How can an antibody grip a surface that mixes exposed strands, greasy side chains and charges of both signs? Strand edges offer backbone hydrogen bonds and nonpolar patches invite packing, while charged groups need partners to make up for any water they lose. This is the problem posed by the YcgL domain-containing protein M911_01360, from Gammaproteobacteria.

Target sequence: MQCYVYRSSRRQDTYVYLPAKDDFSNIPQALLNVFGTPEFALEFVLSPDRRLAREDPSQVLANLKNQGFHLQMPPENDRPA

Starting antibody Fv: VH: QVQLVQSGAEVKKPGSSVKVSCKASGGSINRYLISWVRQAPGQGLEWMGWIGAGIGADNYAQKFQGRVIITADESSNTAYMELNSLKSEDTAVYYCAKNLTVKREDGLIKTSSAFDIWGQGTMVTVSS VL: DIVLTQTPLSLPVSLGDQASISCRSSQSVIDSDGDNSLHWYLQKPGQSPKLLIYKVSNRFSGVPDRFSGSGSGTDFTLKISRVEAEDLGVYFCSQMVNSSRLTFGAGTKLELK

Predicted complex (target, then binder):
């Protein structure tokens, strides 16, 4: 499945994956407001066995199919309990 | 200003492996698509693969599939290229490069496929 | 993989000549934004490659206006209106459509007669 990845302009290390180029229509407006202007980072073919740094590729595929986007948050390093 | 600084020259025996580093400064490597390109003496440029460091997605030229591993380490802001089962034909200068960022007509910033910043190159010599 | 064929492989010139270098792709290089992802580099002896032209015709920052790029479909051209000594070296075209596999042309050596 072709996947399109956009970087947040406002949030460090925050990305949105889309199943269609530039189609932000399924992303809640509140999320878009915090995300800021998206920056197109790259596109690639996503499969369940594809390596991703911090995301489960099967979960990304499911989110793209079921809700039309997948949000990748920065690593949780220093969060209080 | 972004800079890419590579590790020093290496001399290797056939059958061994080499790992070349590419340290970014002036920006976070997680924002880049990093490619590795090699050039044998007197020859042209040969693309080996890329990594989208923040995402961890990678892609390789068919010729190198199974022999090359491209990785990135966010904590050191460094990309790496490891080439295994070295042969004399692997004697080359190895470059890392990052993609140019451009603005589309609608104002959206994108990563283009042009390379605007190149490392200085790392000579790898494979001889017995 | 998209094959890029450069001609000529060697281009002898006198200073002040016009030079023209061809790059032909085996298939379309149009990306998901509708742009031709065809770029040109110059490599001078002992140096890393440097970007000259991106997306067929856009001069990179600091590149003199004597360099121009053109083309459509699968046929692309780099022109130098008046060759200067600093222009000597090897010119490469490249492509990478939709973050796929990148390829280079074999290179064209611009050298003095």
């Amino acid at each position: 499945m072709q996947c399109y990845v956009y970087r947040s302009s406002r949030r460090q290390d925050t990305y949105v994956y889309l199943p269609a180029k530039d189609d932000f229509s399924n992303i809640p407006q509140a999320l878009l407001n915090v995300f800021g202007t998206p920056e197109f980072a790259l596109e690639f073919v996503l499969s369940p066995d594809r390596r991703l740094a911090r995301e489960d590729p099967s979960q990304v595929l499911a989110n793209l199919k079921n809700q039309g986007f997948h949000l990748q948050m920065p690593p949780e390093n220093d969060r209080p309990a | 200003q972004v800079q890419l600084v590579q590790s020093g020259a290496e001399v290797k025996k056939p059958g061994s492996s080499v790992k070349v580093s590419c340290k970014a400064s002036g920006g976070s490597i997680n924002r880049y698509l990093i490619s590795w390109v090699r050039q044998a003496p007197g020859q042209g440029l040969e693309w080996m693969g890329w990594i989208g460091a923040g995402i961890g997605a990678d892609n390789y030229a068919q010729k190198f599939q199974g022999r090359v591993i491209i990785t990135a380490d966010e904590s050191s802001n460094t990309a790496y290229m490891e080439l295994n089962s070295l042969k004399s034909e692997d004697t080359a200068v190895y470059y890392c490069a990052k993609n140019l960022t451009v603005k589309r007509e609608d104002g959206l910033i994108k990563t283009s496929s042009a390379f605007d910043i190149w490392g200085q190159g790392t000579m790898v010599t494979v001889s017995s | 993989d998209i094959v890029l064929t450069q001609t000529p492989l060697s281009l002898p010139v006198s200073l002040g000549d016009q030079a023209s270098i061809s790059c032909r792709s085996s298939q379309s290089v149009i990306d998901s934004d509708g742009d031709n992802s065809l770029h040109w580099y110059l490599q001078k002896p002992g140096q890393s490659p440097k970007l000259l032209i991106y997306k067929v015709s856009n001069r990179f920052s600091g590149v003199p206006d004597r360099f121009s790029g053109s083309g459509s479909g699968t046929d692309f051209t780099l022109k130098i209106s008046r060759v200067e000594a600093e222009d000597l070296g090897v010119y490469f075209c490249s492509q990478m459509v939709n973050s796929s596999r990148l390829t280079f042309g074999a290179g064209t050596k611009l050298e003095l007669k």

All structures and outcomes here are computed, and none has been tested by experiment. Antibody residues are marked heavy or light and numbered sequentially along each chain; all others belong to the target. Each design is built on the current lead, initially the starting antibody, and compared with it.

## Design 1

What do heavy Gly56 to Asp and light Ser32 to Met do together?

Prediction: The pair is strongly deleterious. Heavy Gly56 in CDR-H2 grazes Arg51, Leu52 and Ala53, while light Ser32 in CDR-L1 hydrogen-bonds to Lys21 and Glu43. Methionine lacks that hydroxyl, but the variant has no reliable binding mode, and either edit could be responsible.

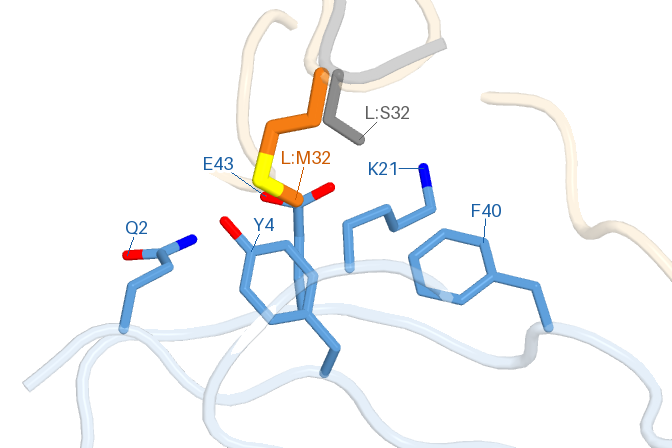
Light Ser32 to Met, overlaid on the earlier pose near Lys21, Phe40 and Glu43, with the old side chain gray, the new one orange and target residues blue. Each close-up shows one of several predicted models, with close polar atoms joined by dashes; the text follows the consensus of the predictions, so the two can differ.

## Design 2

How does heavy Leu33 to Tyr fare with light Ser99 to Gly?

Prediction: This is also strongly deleterious. Heavy Tyr33, like the leucine, only brushes the target. Light Ser99 in CDR-L3 packs against Glu43 and hydrogen-bonds to its backbone, and glycine gives up both contacts. That loss may matter, though the edits are not separated.

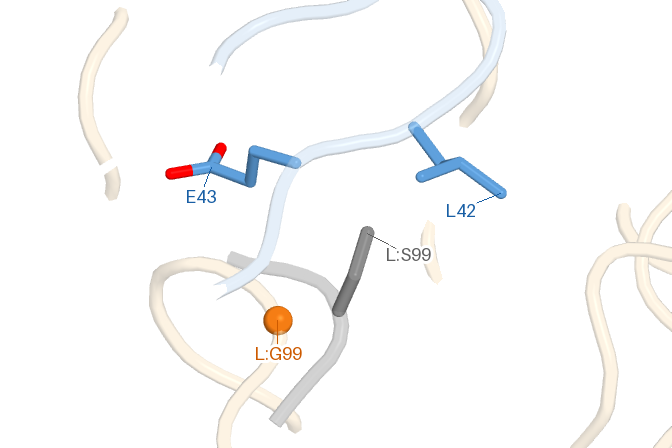
Light Ser99 to Gly, beside Leu42 and Glu43.

## Design 3

What about light Ser32 to Asn alone?

Prediction: The effect is strongly deleterious. Asparagine keeps the hydrogen bond to Glu43 but loses Lys21, and heavy-chain contacts with Arg51 disappear. A small hydroxyl seems to fit between these opposite charges better than a longer amide.

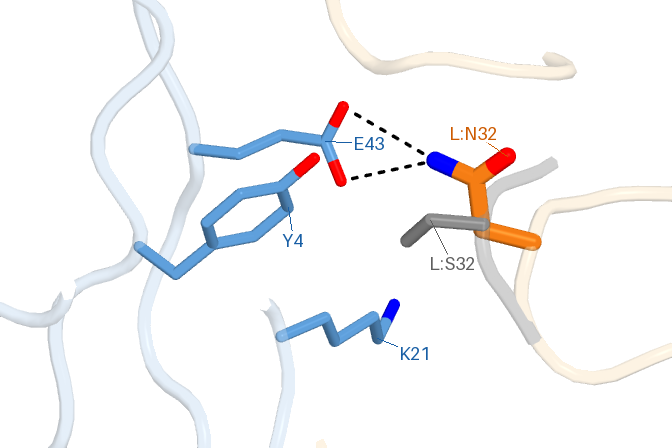
Light Ser32 to Asn, with Tyr4, Lys21 and Glu43.

## Design 4

What follows from heavy Ile109 to Glu with light Ser32 to Ile?

Prediction: The combination is strongly deleterious, with no dependable pose. In the lead, heavy Ile109 in CDR-H3 rests on Glu39 and pairs backbones with Phe40. Glutamate could repel Glu39, and isoleucine cannot supply the serine's hydrogen bonds.

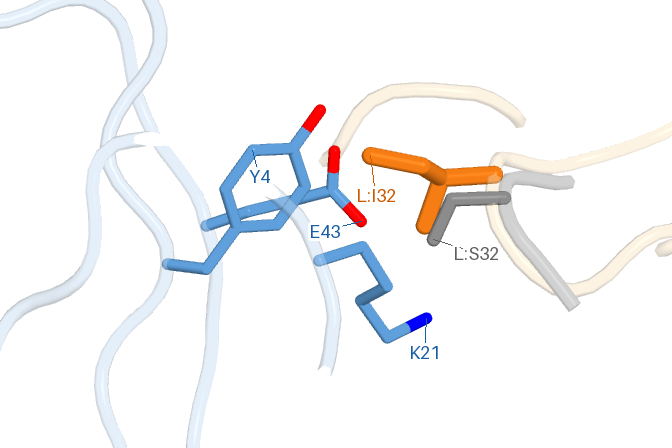
Light Ser32 to Ile, overlaid on the earlier pose near Tyr4, Lys21 and Glu43.

## Design 5

How do heavy Gly56 to Arg and light Ser32 to Tyr compare with the lead?

Prediction: They are strongly deleterious, and the placement is again uncertain. Both small residues become bulky, so crowding is plausible at either site.

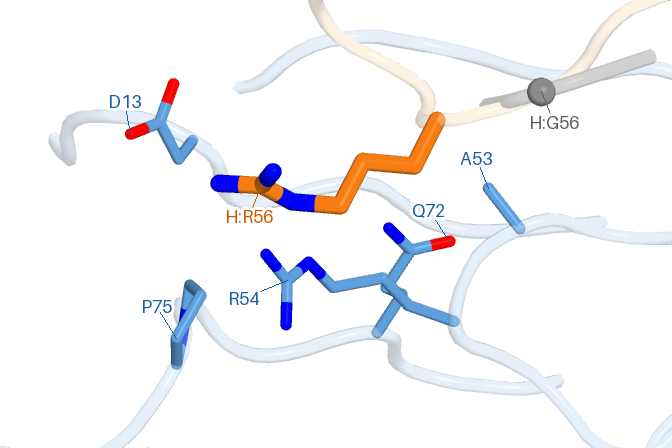
Heavy Gly56 to Arg, with Asp13, Ala53, Arg54 and Gln72.

## Design 6

What does heavy Thr111 to Ile change?

Prediction: The edit is neutral. Isoleucine loses a hydrogen bond to the Ala41 backbone, yet still packs on Ala41 and pairs backbones with Phe40. The hydroxyl appears dispensable. The lead remains the starting antibody.

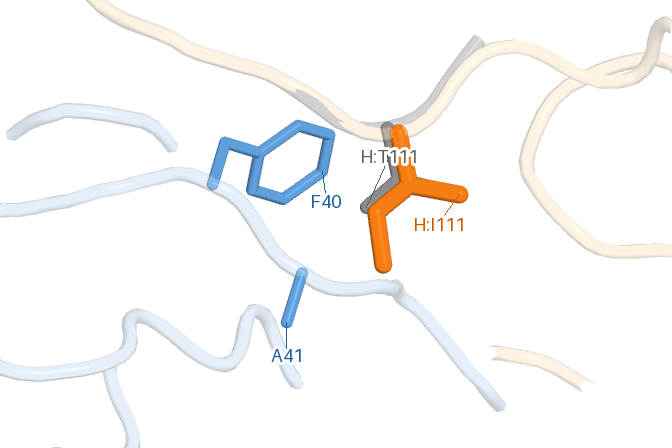
Heavy Thr111 to Ile, beside Phe40 and Ala41.

## Design 7

What happens with heavy Gly52 to Phe?

Prediction: This edit is beneficial and enters the lead. Glycine hardly reaches Leu42, whereas the ring packs against Tyr15, Ala41 and Leu42. Covering this nonpolar patch apparently outweighs lost hydrogen bonds from heavy Asn30 to Tyr15 and heavy Ile70 to Arg51.

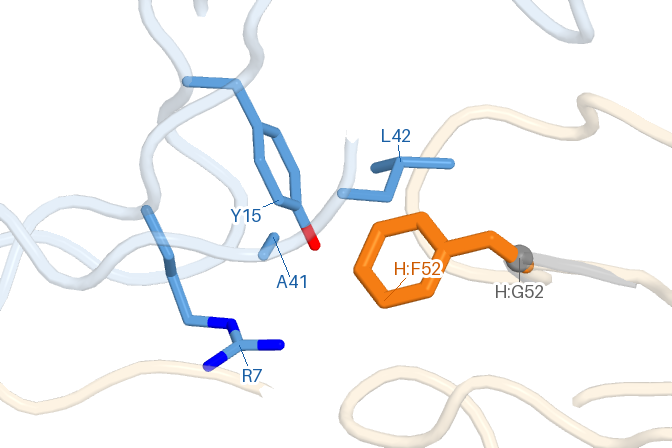
Heavy Gly52 to Phe, with Arg7, Tyr15, Ala41 and Leu42.

## Design 8

What comes of light Ser32 to Phe with light Ser99 to Ile?

Prediction: The result is strongly deleterious, and no convincing complex emerges. Both serines hydrogen-bond to Glu43 in the lead. Nonpolar replacements probably suit this charged spot poorly, though their separate effects are unknown.

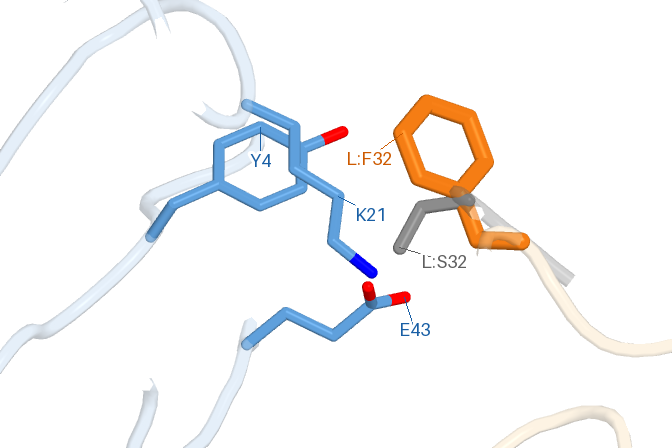
Light Ser32 to Phe, near Tyr4, Lys21 and Glu43.

## Design 9

What is the effect of heavy Leu108 to Arg?

Prediction: It is neutral and is not kept. This CDR-H3 residue trades packing on Glu39 and Phe40 for packing on Thr37, and its new charge forms no salt bridge.

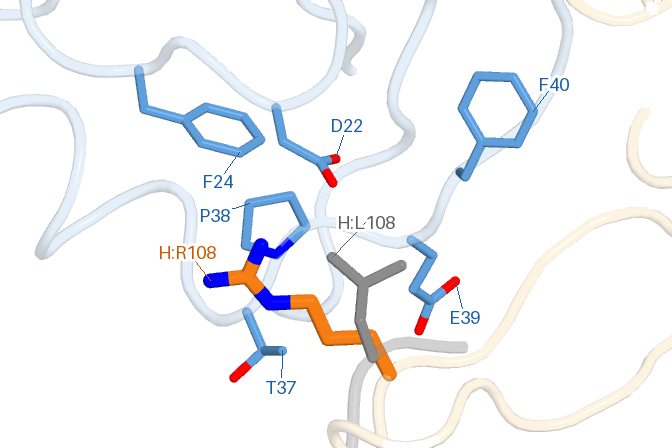
Heavy Leu108 to Arg, with Asp22, Thr37, Glu39 and Phe40.

## Design 10

How does heavy Arg31 to Pro combine with light Asp33 to Leu?

Prediction: Together they are strongly deleterious. Proline in CDR-H1 keeps a backbone hydrogen bond to Arg7 but loses the Glu39 salt bridge. Leucine loses the Lys21 salt bridge, and heavy Arg104 parts from Asp22. The loss of charge pairing is a likely cause.

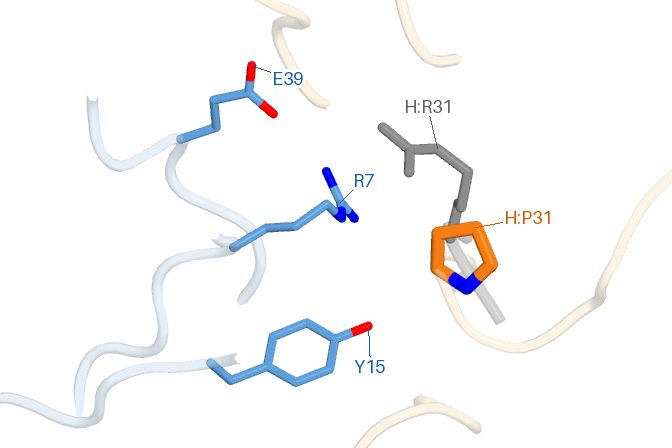
Heavy Arg31 to Pro, near Arg7, Tyr15 and Glu39.

## Design 11

What about heavy Asp58 to Glu with heavy Arg104 to Asn?

Prediction: These edits are deleterious. Glutamate retains the backbone hydrogen bond to Arg50 but, despite having the same charge, loses the Arg51 salt bridge. Asparagine gives up the Asp22 salt bridge and finds no lasting partner. Either loss could contribute.

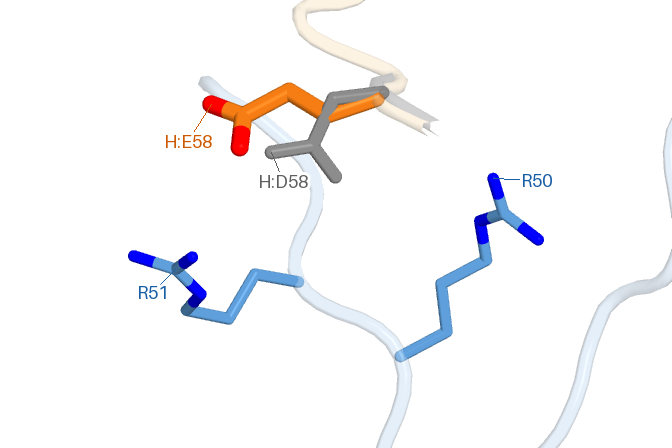
Heavy Asp58 to Glu, beside Arg50 and Arg51.

## Design 12

What if heavy Leu108 to Arg comes with heavy Lys110 to Ser?

Prediction: The pair is beneficial, and both edits join the lead. Heavy Arg108 now forms a salt bridge with Asp22 and packs on Phe24, while serine largely gives up the lysine's packing on Phe40. Since arginine alone is neutral, removing the nearby lysine may free it to reach Asp22. Serine alone is untested.

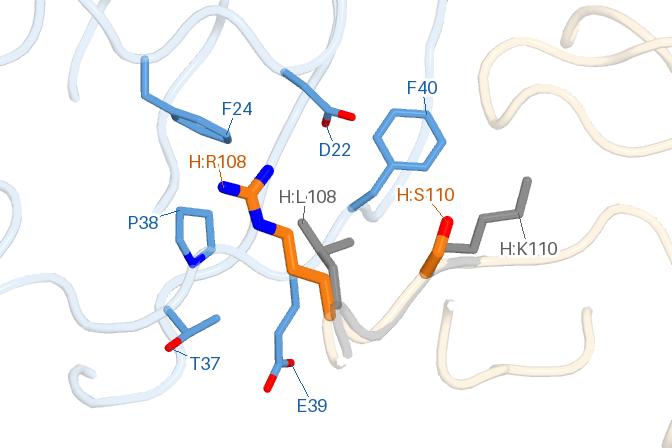
Heavy Leu108 to Arg and heavy Lys110 to Ser, with Asp22, Phe24, Glu39 and Phe40.

## Design 13

How do heavy Arg31 to Asn and heavy Thr111 to Ser fare?

Prediction: Their net effect is neutral, so neither is kept. Asparagine replaces a like-charge encounter with Arg7 by packing and a backbone hydrogen bond, and serine preserves the threonine's contacts with Phe40 and Ala41. Heavy Arg108 loses its Asp22 salt bridge, perhaps offsetting any gain.

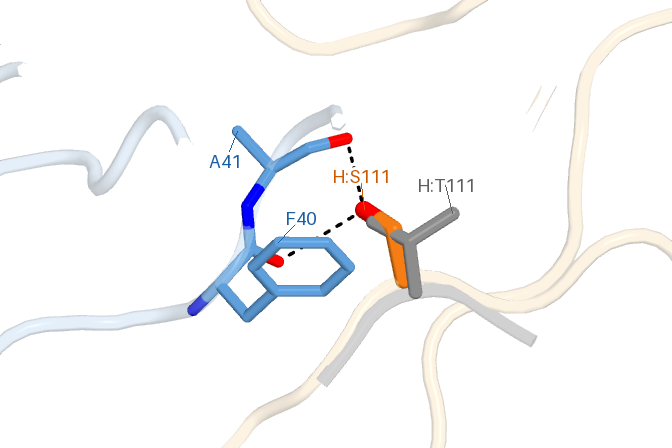
Heavy Thr111 to Ser, beside Phe40 and Ala41.

## Design 14

What does heavy Ala57 to Thr do?

Prediction: The change is beneficial and is carried forward. Threonine keeps alanine's packing on Phe44 and adds hydrogen bonds to Arg50 and the Arg51 backbone. Its methyl and hydroxyl seem well matched to this border between nonpolar and polar surface.

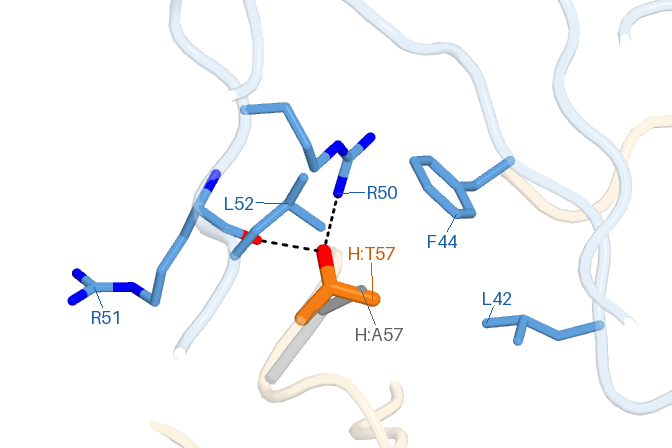
Heavy Ala57 to Thr, with Phe44, Arg50 and Arg51.

## Design 15

And heavy Ile55 to Thr?

Prediction: Here threonine is deleterious. Isoleucine packs against Val5, Tyr15, Tyr17 and Phe44 and pairs backbones with Ala53; threonine retains only Tyr15. Heavy Thr57 also loses its hydrogen bonds, suggesting that the larger nonpolar side chain anchors the loop.

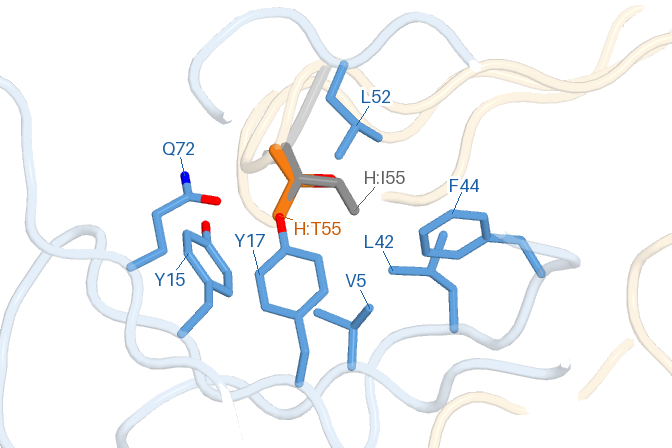
Heavy Ile55 to Thr, among Val5, Tyr15, Tyr17 and Phe44.

## Design 16

What does heavy Phe52 to Tyr change?

Prediction: The swap is neutral, and phenylalanine stays. Both rings pack on Tyr15, Ala41 and Leu42, and the added hydroxyl makes no hydrogen bond to the target.

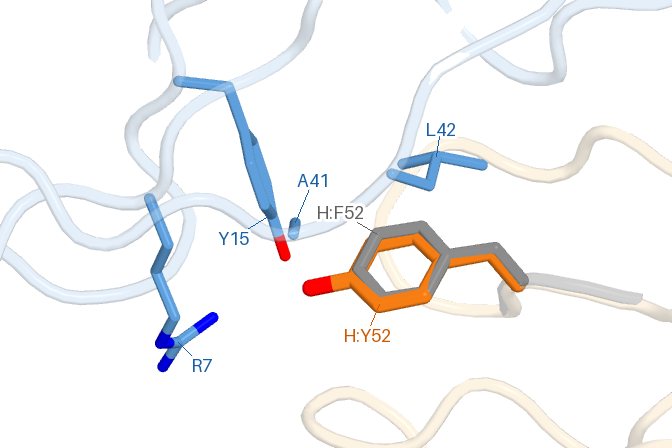
Heavy Phe52 to Tyr, with Arg7, Tyr15, Ala41 and Leu42.

## Design 17

How does light Asp33 to Tyr fare?

Prediction: It is deleterious. Tyrosine packs on Lys21, Asp22 and Phe40 and replaces a like-charge encounter with Asp22 by a hydrogen bond, but it gives up the Lys21 salt bridge. That charge pair appears worth more than the added contacts.

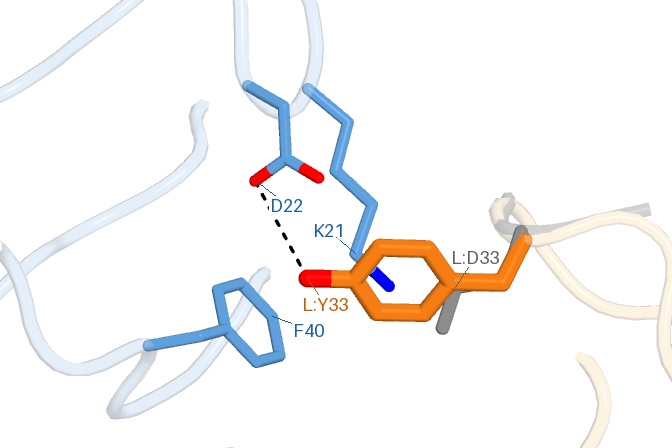
Light Asp33 to Tyr, near Lys21, Asp22 and Phe40.

## What this target wants

The best overall is design 14, which carries heavy Gly52 to Phe, Ala57 to Thr, Leu108 to Arg and Lys110 to Ser. Its interface is modelled with confidence and predicted to be far better than the starting one.

Final sequence: VH: QVQLVQSGAEVKKPGSSVKVSCKASGGSINRYLISWVRQAPGQGLEWMGWIFAGIGTDNYAQKFQGRVIITADESSNTAYMELNSLKSEDTAVYYCAKNLTVKREDGRISTSSAFDIWGQGTMVTVSS VL: DIVLTQTPLSLPVSLGDQASISCRSSQSVIDSDGDNSLHWYLQKPGQSPKLLIYKVSNRFSGVPDRFSGSGSGTDFTLKISRVEAEDLGVYFCSQMVNSSRLTFGAGTKLELK

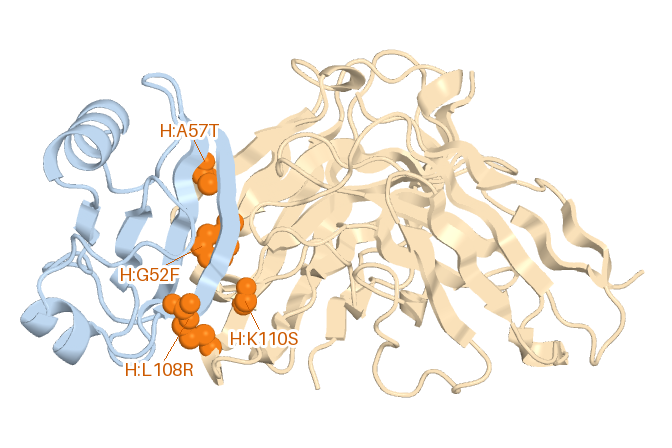
The final complex, with the target pale blue, the antibody pale orange and side chains that differ from the start as orange spheres.

On the nonpolar strand face, the predictions favor an aromatic ring at heavy 52 over Tyr15, Ala41 and Leu42, isoleucine at heavy 55, and threonine at heavy 57 spanning Phe44 and Arg50. Heavy Ile109 and Thr111 pair backbones with Phe40, and position 111 tolerates isoleucine.

Around that core, they favor matched charges: light Asp33 for Lys21, and heavy Arg108, accompanied by Ser110, for Asp22. Heavy Asp58 at Arg51, heavy Arg104 at Asp22 and light Ser99 at Glu43 also look worth keeping, although they are changed only in paired edits.

The predictions argue against replacing light Ser32, whose small hydroxyl links Lys21 and Glu43, against making heavy 55 smaller and polar, and against trading the Lys21 salt bridge for extra packing.